Student: The target is a tetratricopeptide repeat protein from sulfur-oxidizing symbionts.

Target sequence: MLKKMTLDELKAELNAINSSDNHTRKIEICTQILELIPEEAKDDKFKAFNDRGSTYANLGEYQKAINDYYQSIQ

Starting nanobody, numbered sequentially along the chain: QVQLQESGGGLVQPGGSLRLSCAASGRIFSDDGMSWFRQAPGKEREFVAVAFSSRGSSFYADSVQGRFTVSRDDAKNTVYLQMNSLKPEDTAVYYCAIFRYRPGEPNALYWGQGTQVTVSS

Tutor: All structures and outcomes here are computed, and none has been checked by experiment.

Student: The first mutant is D31N/R55K/S57T, in the nanobody's CDR1 and CDR2. How does it fare?

Tutor: Predicted binding is essentially unchanged. N31 lies against the target's Y70 as D31 does, and T57 takes over from S57 against target I73. R55 rests on I73 and hydrogen-bonds to the backbone of target I73 and Q74, whereas K55 only grazes I73. Binder Y101 also loses its hydrogen bond to the backbone of target N67. These bonds seem dispensable, and the starting design remains the running best.

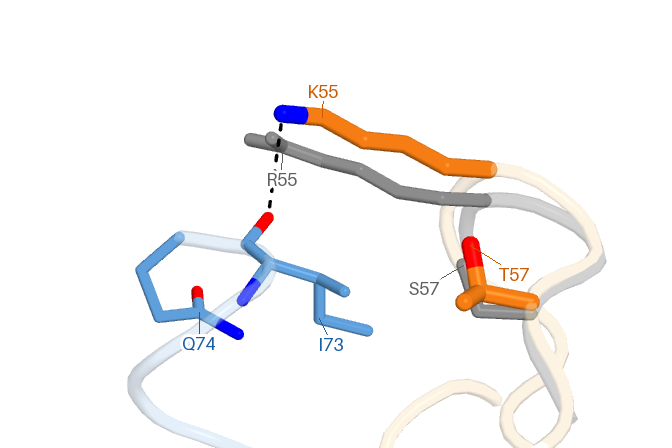
R55K and S57T beside target I73 and Q74, with old side chains in gray, new ones in orange and target residues in blue. Dashes in these pictures mark polar contacts in a single prediction; the text goes by what most predictions agree on, which may be fewer bonds.

Student: What about V50T/F59K, both in CDR2?

Tutor: The modelled interface deteriorates sharply, and the mutant cannot be placed with confidence. In the running best, F59 sits against the target's F46, Y69 and I73, while V50 just brushes its I66 and Y69. Both mutations bring polarity to a hydrophobic surface, a plausible cause, though their effects can't be separated.

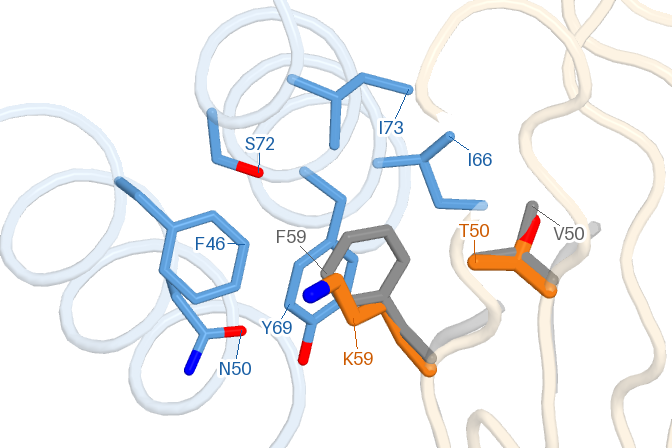
V50T/F59K laid onto the earlier design's pose, near target F46, I66, Y69 and I73.

Student: And S57Q in CDR2 with F99N/Y101L in CDR3?

Tutor: It is predicted to bind about as well as the running best, which stays. Q57 still meets target I73. F99 covers target Q63 and I66, but N99 keeps only I66; Y101 spans I66, N67 and Y70, but L101 keeps only Y70. Elsewhere, binder D31 gains a hydrogen bond to Y70, and R55 loses its packing with I73 and its bond to Q74. Smaller CDR3 side chains seem tolerable in this combination.

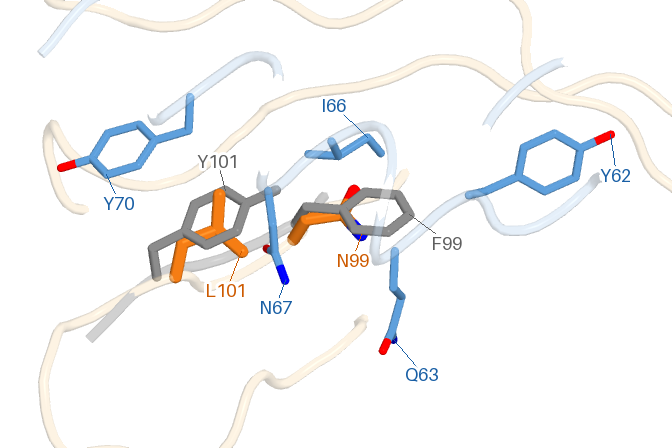
F99N and Y101L near target Q63, I66, N67 and Y70.

Student: What does D31N do by itself?

Tutor: Predicted binding is reduced. D31 lies against target Y70, and the mutant has no reliable pose to compare with that. The swap removes a negative charge with little change in shape, yet it is tolerated in the first mutant. Its effect seems to depend on the accompanying mutations, in a way the contacts don't explain.

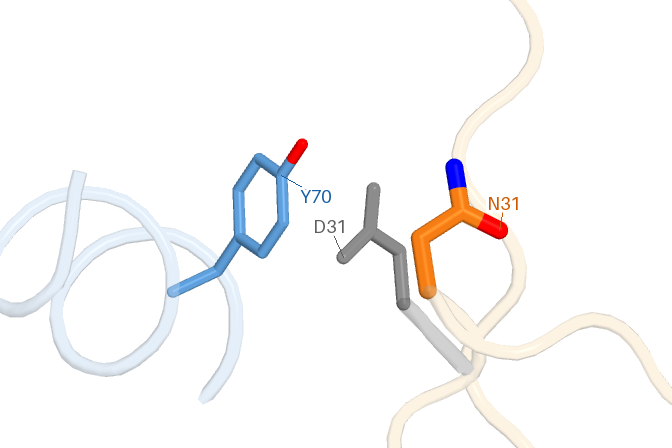
D31N laid onto the earlier design's pose, beside target Y70.

Student: How about F59L alone?

Tutor: This is predicted to destabilize the complex severely, leaving its arrangement uncertain. Leucine is still hydrophobic, but it is smaller and has no flat ring. I infer that the patch formed by the target's F46, Y69 and I73 needs the shape of phenylalanine as well as its nonpolar character.

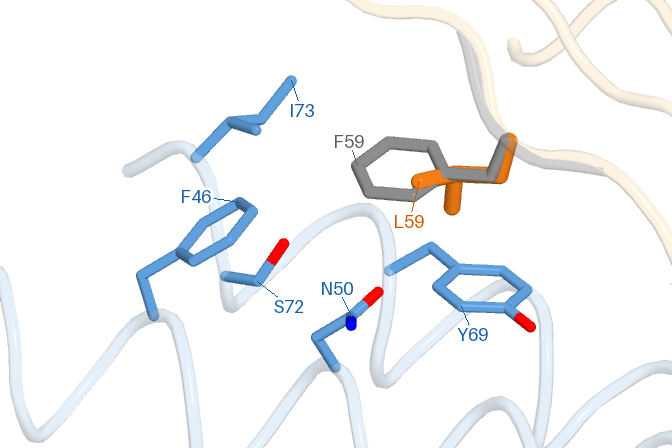
F59L near target F46, Y69 and I73.

Student: Staying in CDR2, what happens with F52K/R55N?

Tutor: The mutant is predicted to bind worse, and no dependable binding mode emerges. F52 normally nestles against target Y69, Y70 and I73, so lysine would bring a charge to a largely nonpolar patch. Asparagine is also too short to copy the reach of R55 toward the target backbone. Either could contribute.

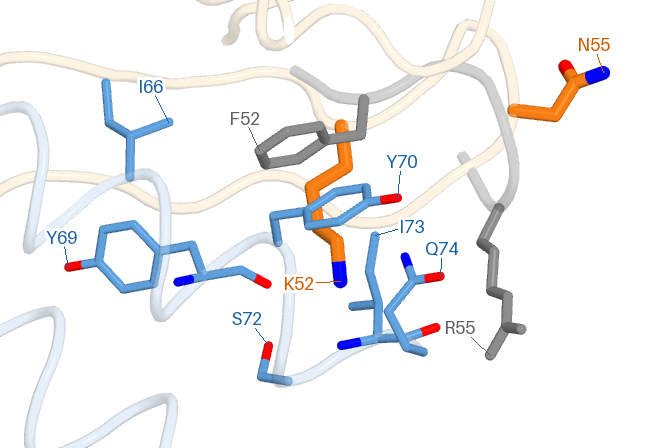
F52K/R55N laid onto the earlier design's pose, near target Y69, Y70, I73 and Q74.

Student: What about L109M in CDR3?

Tutor: The modelled interface holds steady. Leucine and the more flexible methionine both merely skim target Q63. Binder F59 picks up a contact with target N50, while the hydrogen bonds from R55 to Q74 and from Y101 to N67 disappear. With no net gain, L109 stays.

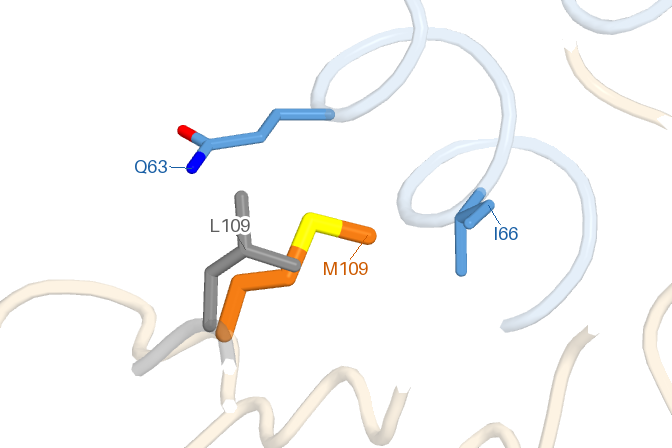
L109M near target Q63 and I66.

Student: And F99R, also in CDR3?

Tutor: Predicted binding is about the same. Arginine gives up the phenylalanine's contact with target Q63, keeps I66 and hydrogen-bonds to N67. The binder's framework residue F47 loses touch with I66, and the R55 bond to Q74 and Y101 bond to N67 drop out again. Position 99 borders both nonpolar and polar target residues, which may be why a long, charged side chain is acceptable. F99 is retained.

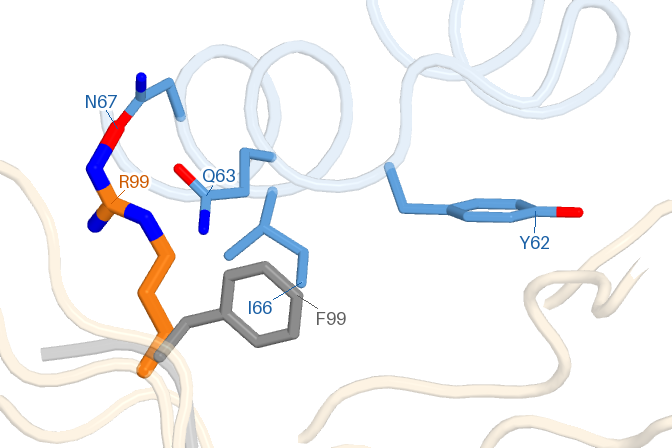
F99R near target Q63, I66 and N67.

Student: How does S35T in CDR1 do?

Tutor: It is predicted to have no real effect on the complex, and is not kept. Serine makes only glancing contact with target I66, and threonine's extra methyl group doesn't change that. Binder R55 loses its bond to Q74, again at no evident cost.

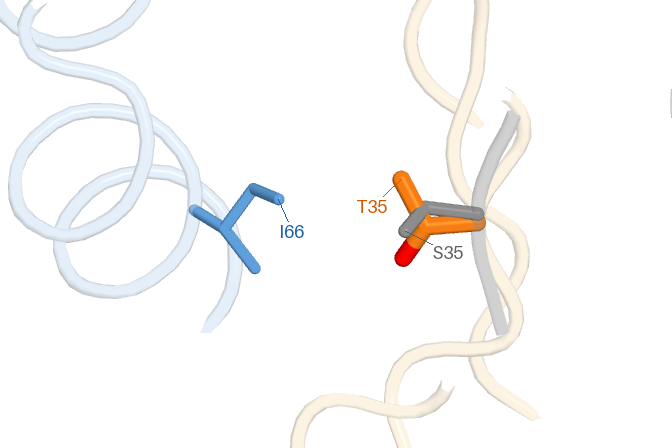
S35T beside target I66.

Student: And S35Y at the same position?

Tutor: Predicted binding is greatly reduced, with no trustworthy placement of the nanobody. Since serine and threonine both fit at the fringe of target I66, the likely problem is size. A tyrosine ring may crowd the target or neighboring binder side chains.

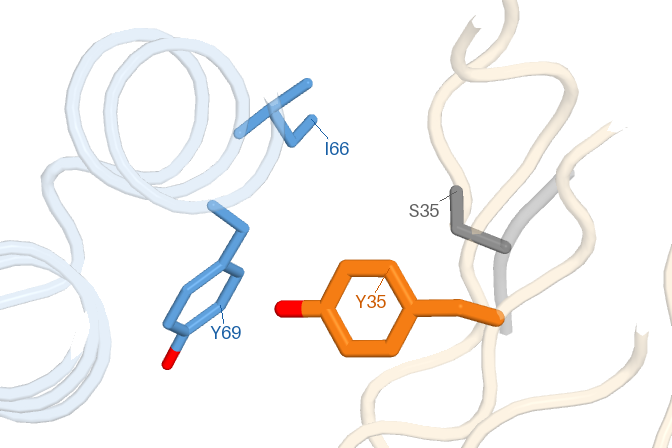
S35Y near target I66 and Y69.

Student: What comes of R55L/F59L in CDR2?

Tutor: The modelled interface deteriorates badly, and the pose is unresolved. Leucine at 55 cannot make arginine's side-chain hydrogen bonds, and leucine at 59 removes the ring from the target's F46, Y69 and I73. F59L alone produces a loss of this order, so we learn little about R55L beyond its failure to compensate.

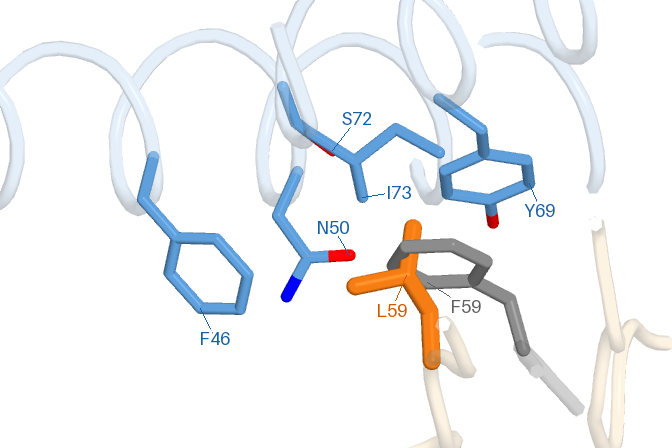
F59L near target F46, Y69 and I73.

Student: What about S54Y/F59Y/F99W, across CDR2 and CDR3?

Tutor: That mutant is predicted to bind worse, and its position on the target is uncertain. All three side chains grow: at 54, where serine scarcely reaches target I73; at 59, where a hydroxyl is added to the ring facing F46 and Y69; and at 99, beside Q63 and I66. Crowding is possible, but no single mutation can be blamed.

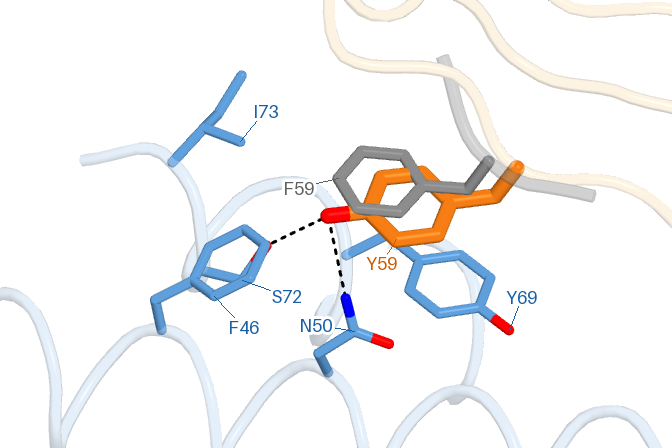
F59Y near target F46, N50, Y69 and I73.

Student: And R55Y/F59L/F99W?

Tutor: Predicted binding is reduced here too, without a convincing pose. The mutant removes the F59 ring and puts bulky aromatics where R55 meets target I73 and Q74 and where F99 meets Q63 and I66. F59L is the natural suspect, though the loss is milder than with that mutation alone, and there are no reliable contacts to say why.

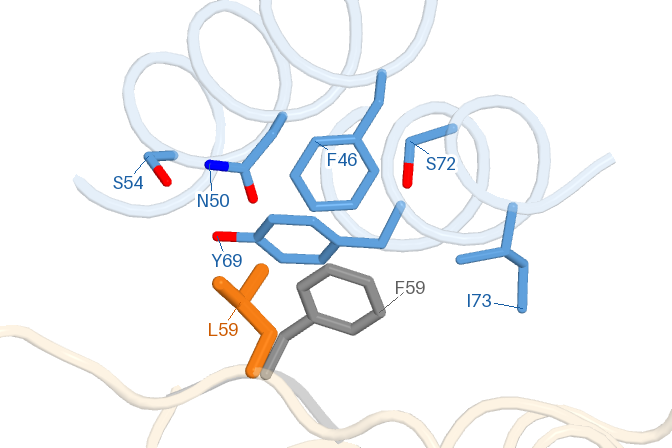
F59L laid onto the earlier design's pose, near target F46, Y69 and I73.

Student: What does Y101F do in CDR3?

Tutor: The modelled interface improves greatly, and this mutant becomes the running best. Phenylalanine keeps the tyrosine's contacts with target I66, N67 and Y70, but loses the hydrogen bond to the N67 backbone. Binder D31 gains a hydrogen bond to Y70, while R55 loses its bonds to I73 and Q74.

Student: Why would removing a hydroxyl help?

Tutor: A hydroxyl sheds water on entering an interface, and its new hydrogen bond may not repay that cost. A plain ring could keep the packing without the penalty. That is an inference, and the contacts alone don't account for so large a gain.

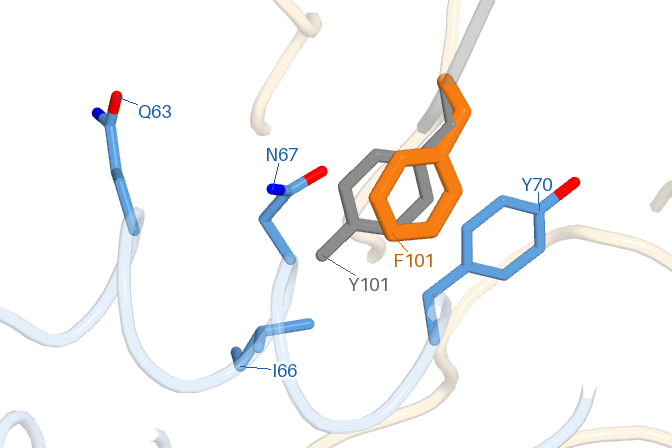
Y101F near target I66, N67 and Y70.

Student: From there, how does F101W fare?

Tutor: It is predicted to destabilize the complex, so F101 stays. Tryptophan touches the same target residues, I66, N67 and Y70, and even adds a hydrogen bond to N67. The larger ring system may fit less comfortably. As with tyrosine, a bond to N67 doesn't make it preferable to phenylalanine.

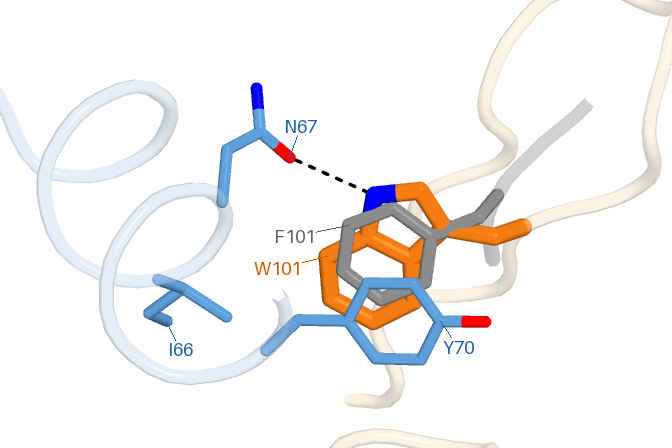
F101W near target I66, N67 and Y70.

Student: What about D31N/S53R/S54L, in CDR1 and CDR2?

Tutor: Predicted binding is improved, and all three mutations pass into the running best. Where S54 only grazes target I73, L54 lies against both I73 and Q74. N31 keeps contact with Y70 but loses the aspartate's hydrogen bond, and position 53 has no lasting target contact as serine or arginine. Binder R55 regains its bond to the I73 backbone, while F101 loses I66.

The added nonpolar coverage from L54 is an appealing explanation, particularly as D31N alone is unfavorable in the starting design, but no mutant isolates it.

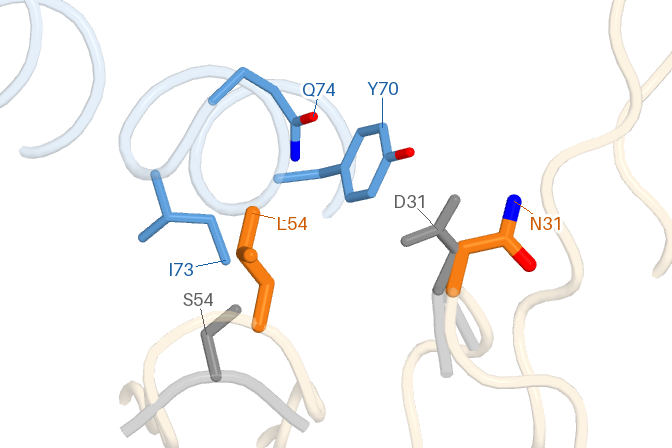
D31N and S54L near target Y70, I73 and Q74.

Student: How does F52L/F101S do, in CDR2 and CDR3?

Tutor: The mutant is predicted to bind far worse, and it finds no well-defined pose. It removes the F52 ring from target Y69, Y70 and I73, and the F101 ring from N67 and Y70. Stripping both aromatic partners from Y70 probably costs too much packing, though the share of each is unknown.

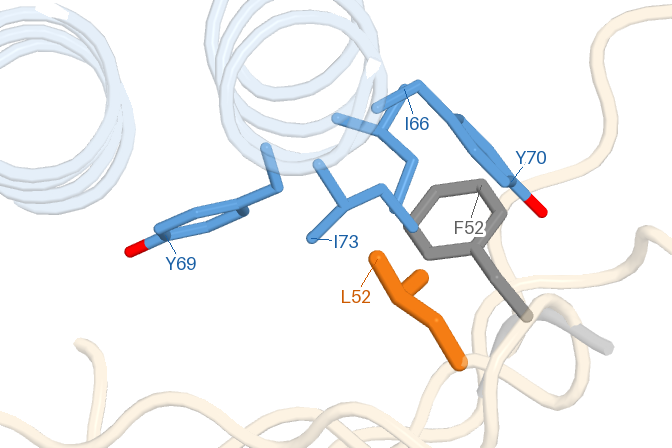
F52L near target Y69, Y70 and I73.

Student: And F99P/F101Y, both in CDR3?

Tutor: The modelled interface deteriorates steeply. P99 still meets target Q63 and I66, but Y101 keeps only N67 and loses Y70. The contacts shift more widely too: binder F47 reaches target A57, F52 reaches I66 and L54 reaches Y70, while framework residue F37 loses I66. Restoring tyrosine undoes a favorable mutation, and proline may constrain the loop, so both could matter.

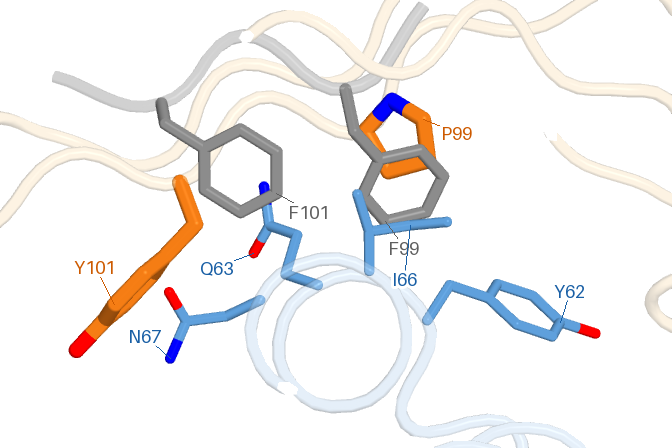
F99P/F101Y near target Q63, I66 and N67, with the old binder laid onto the new pose.

Student: What about S57A in CDR2 with L109I in CDR3?

Tutor: The pair is predicted to stabilize the complex, and both are carried forward. Alanine keeps the serine's contact with target I73 without bringing a hydroxyl to that nonpolar side chain. Isoleucine settles against Q63, which leucine and methionine only skim, perhaps because it branches closer to the backbone. Binder F101 loses its contact with N67. Either mutation, or both, could supply the gain.

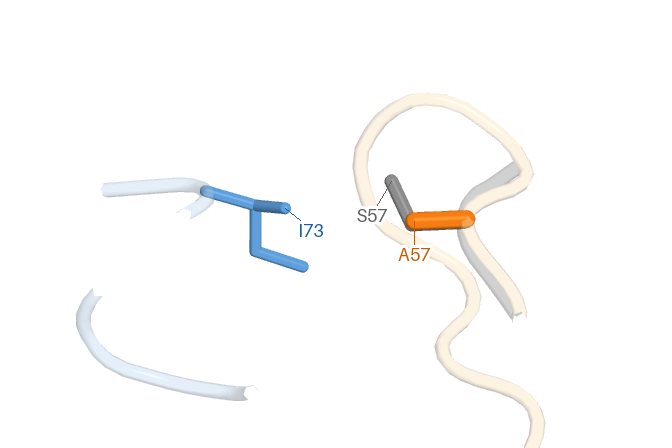
S57A beside target I73.

Student: Which design is best overall?

Tutor: That last mutant, which carries D31N/S53R/S54L/S57A/Y101F/L109I relative to the start. It is predicted to bind far better than the starting nanobody, with a confidently modelled interface.

Final sequence: QVQLQESGGGLVQPGGSLRLSCAASGRIFSNDGMSWFRQAPGKEREFVAVAFRLRGASFYADSVQGRFTVSRDDAKNTVYLQMNSLKPEDTAVYYCAIFRFRPGEPNAIYWGQGTQVTVSS

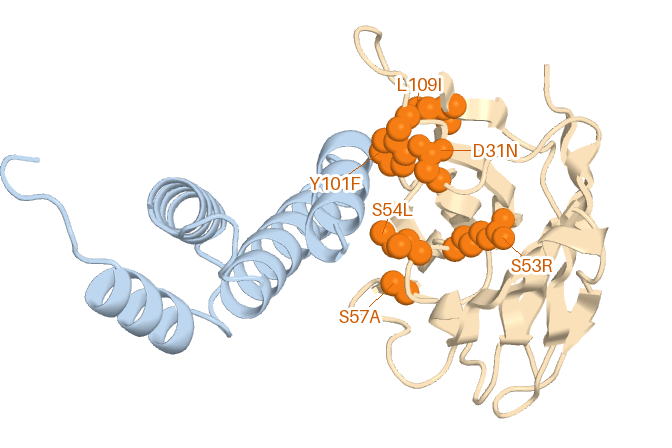
The whole final complex, with the target in pale blue, the binder in pale orange and side chains that differ from the start as orange spheres.

Student: So what does this target want from a binder?

Tutor: The predictions favor nonpolar, largely aromatic coverage of the target's helical surface at Y62, I66, Y69, Y70 and I73. On the binder, framework F37 meets Y62 and I66, and F47 meets I66 and Y69, though neither is varied here. F52 covers Y69, Y70 and I73, and F59 covers F46, Y69 and I73; every mutant that replaces either ring is predicted to bind worse. At 101, against I66 and Y70, phenylalanine is favored over both tyrosine and tryptophan.

Around the edges, the predictions favor modest aliphatic side chains: L54 and A57 by target I73, and I109 by Q63, although each is supported only in combination. Binder position 99 tolerates arginine, position 35 seems to need a small residue, and N31 is acceptable only in some contexts.

They argue against bulk at 35, against giving up the rings at 52 and 59, and against choosing a side chain merely for a hydrogen bond to target N67 or Q74. Well-fitted nonpolar packing appears to matter more.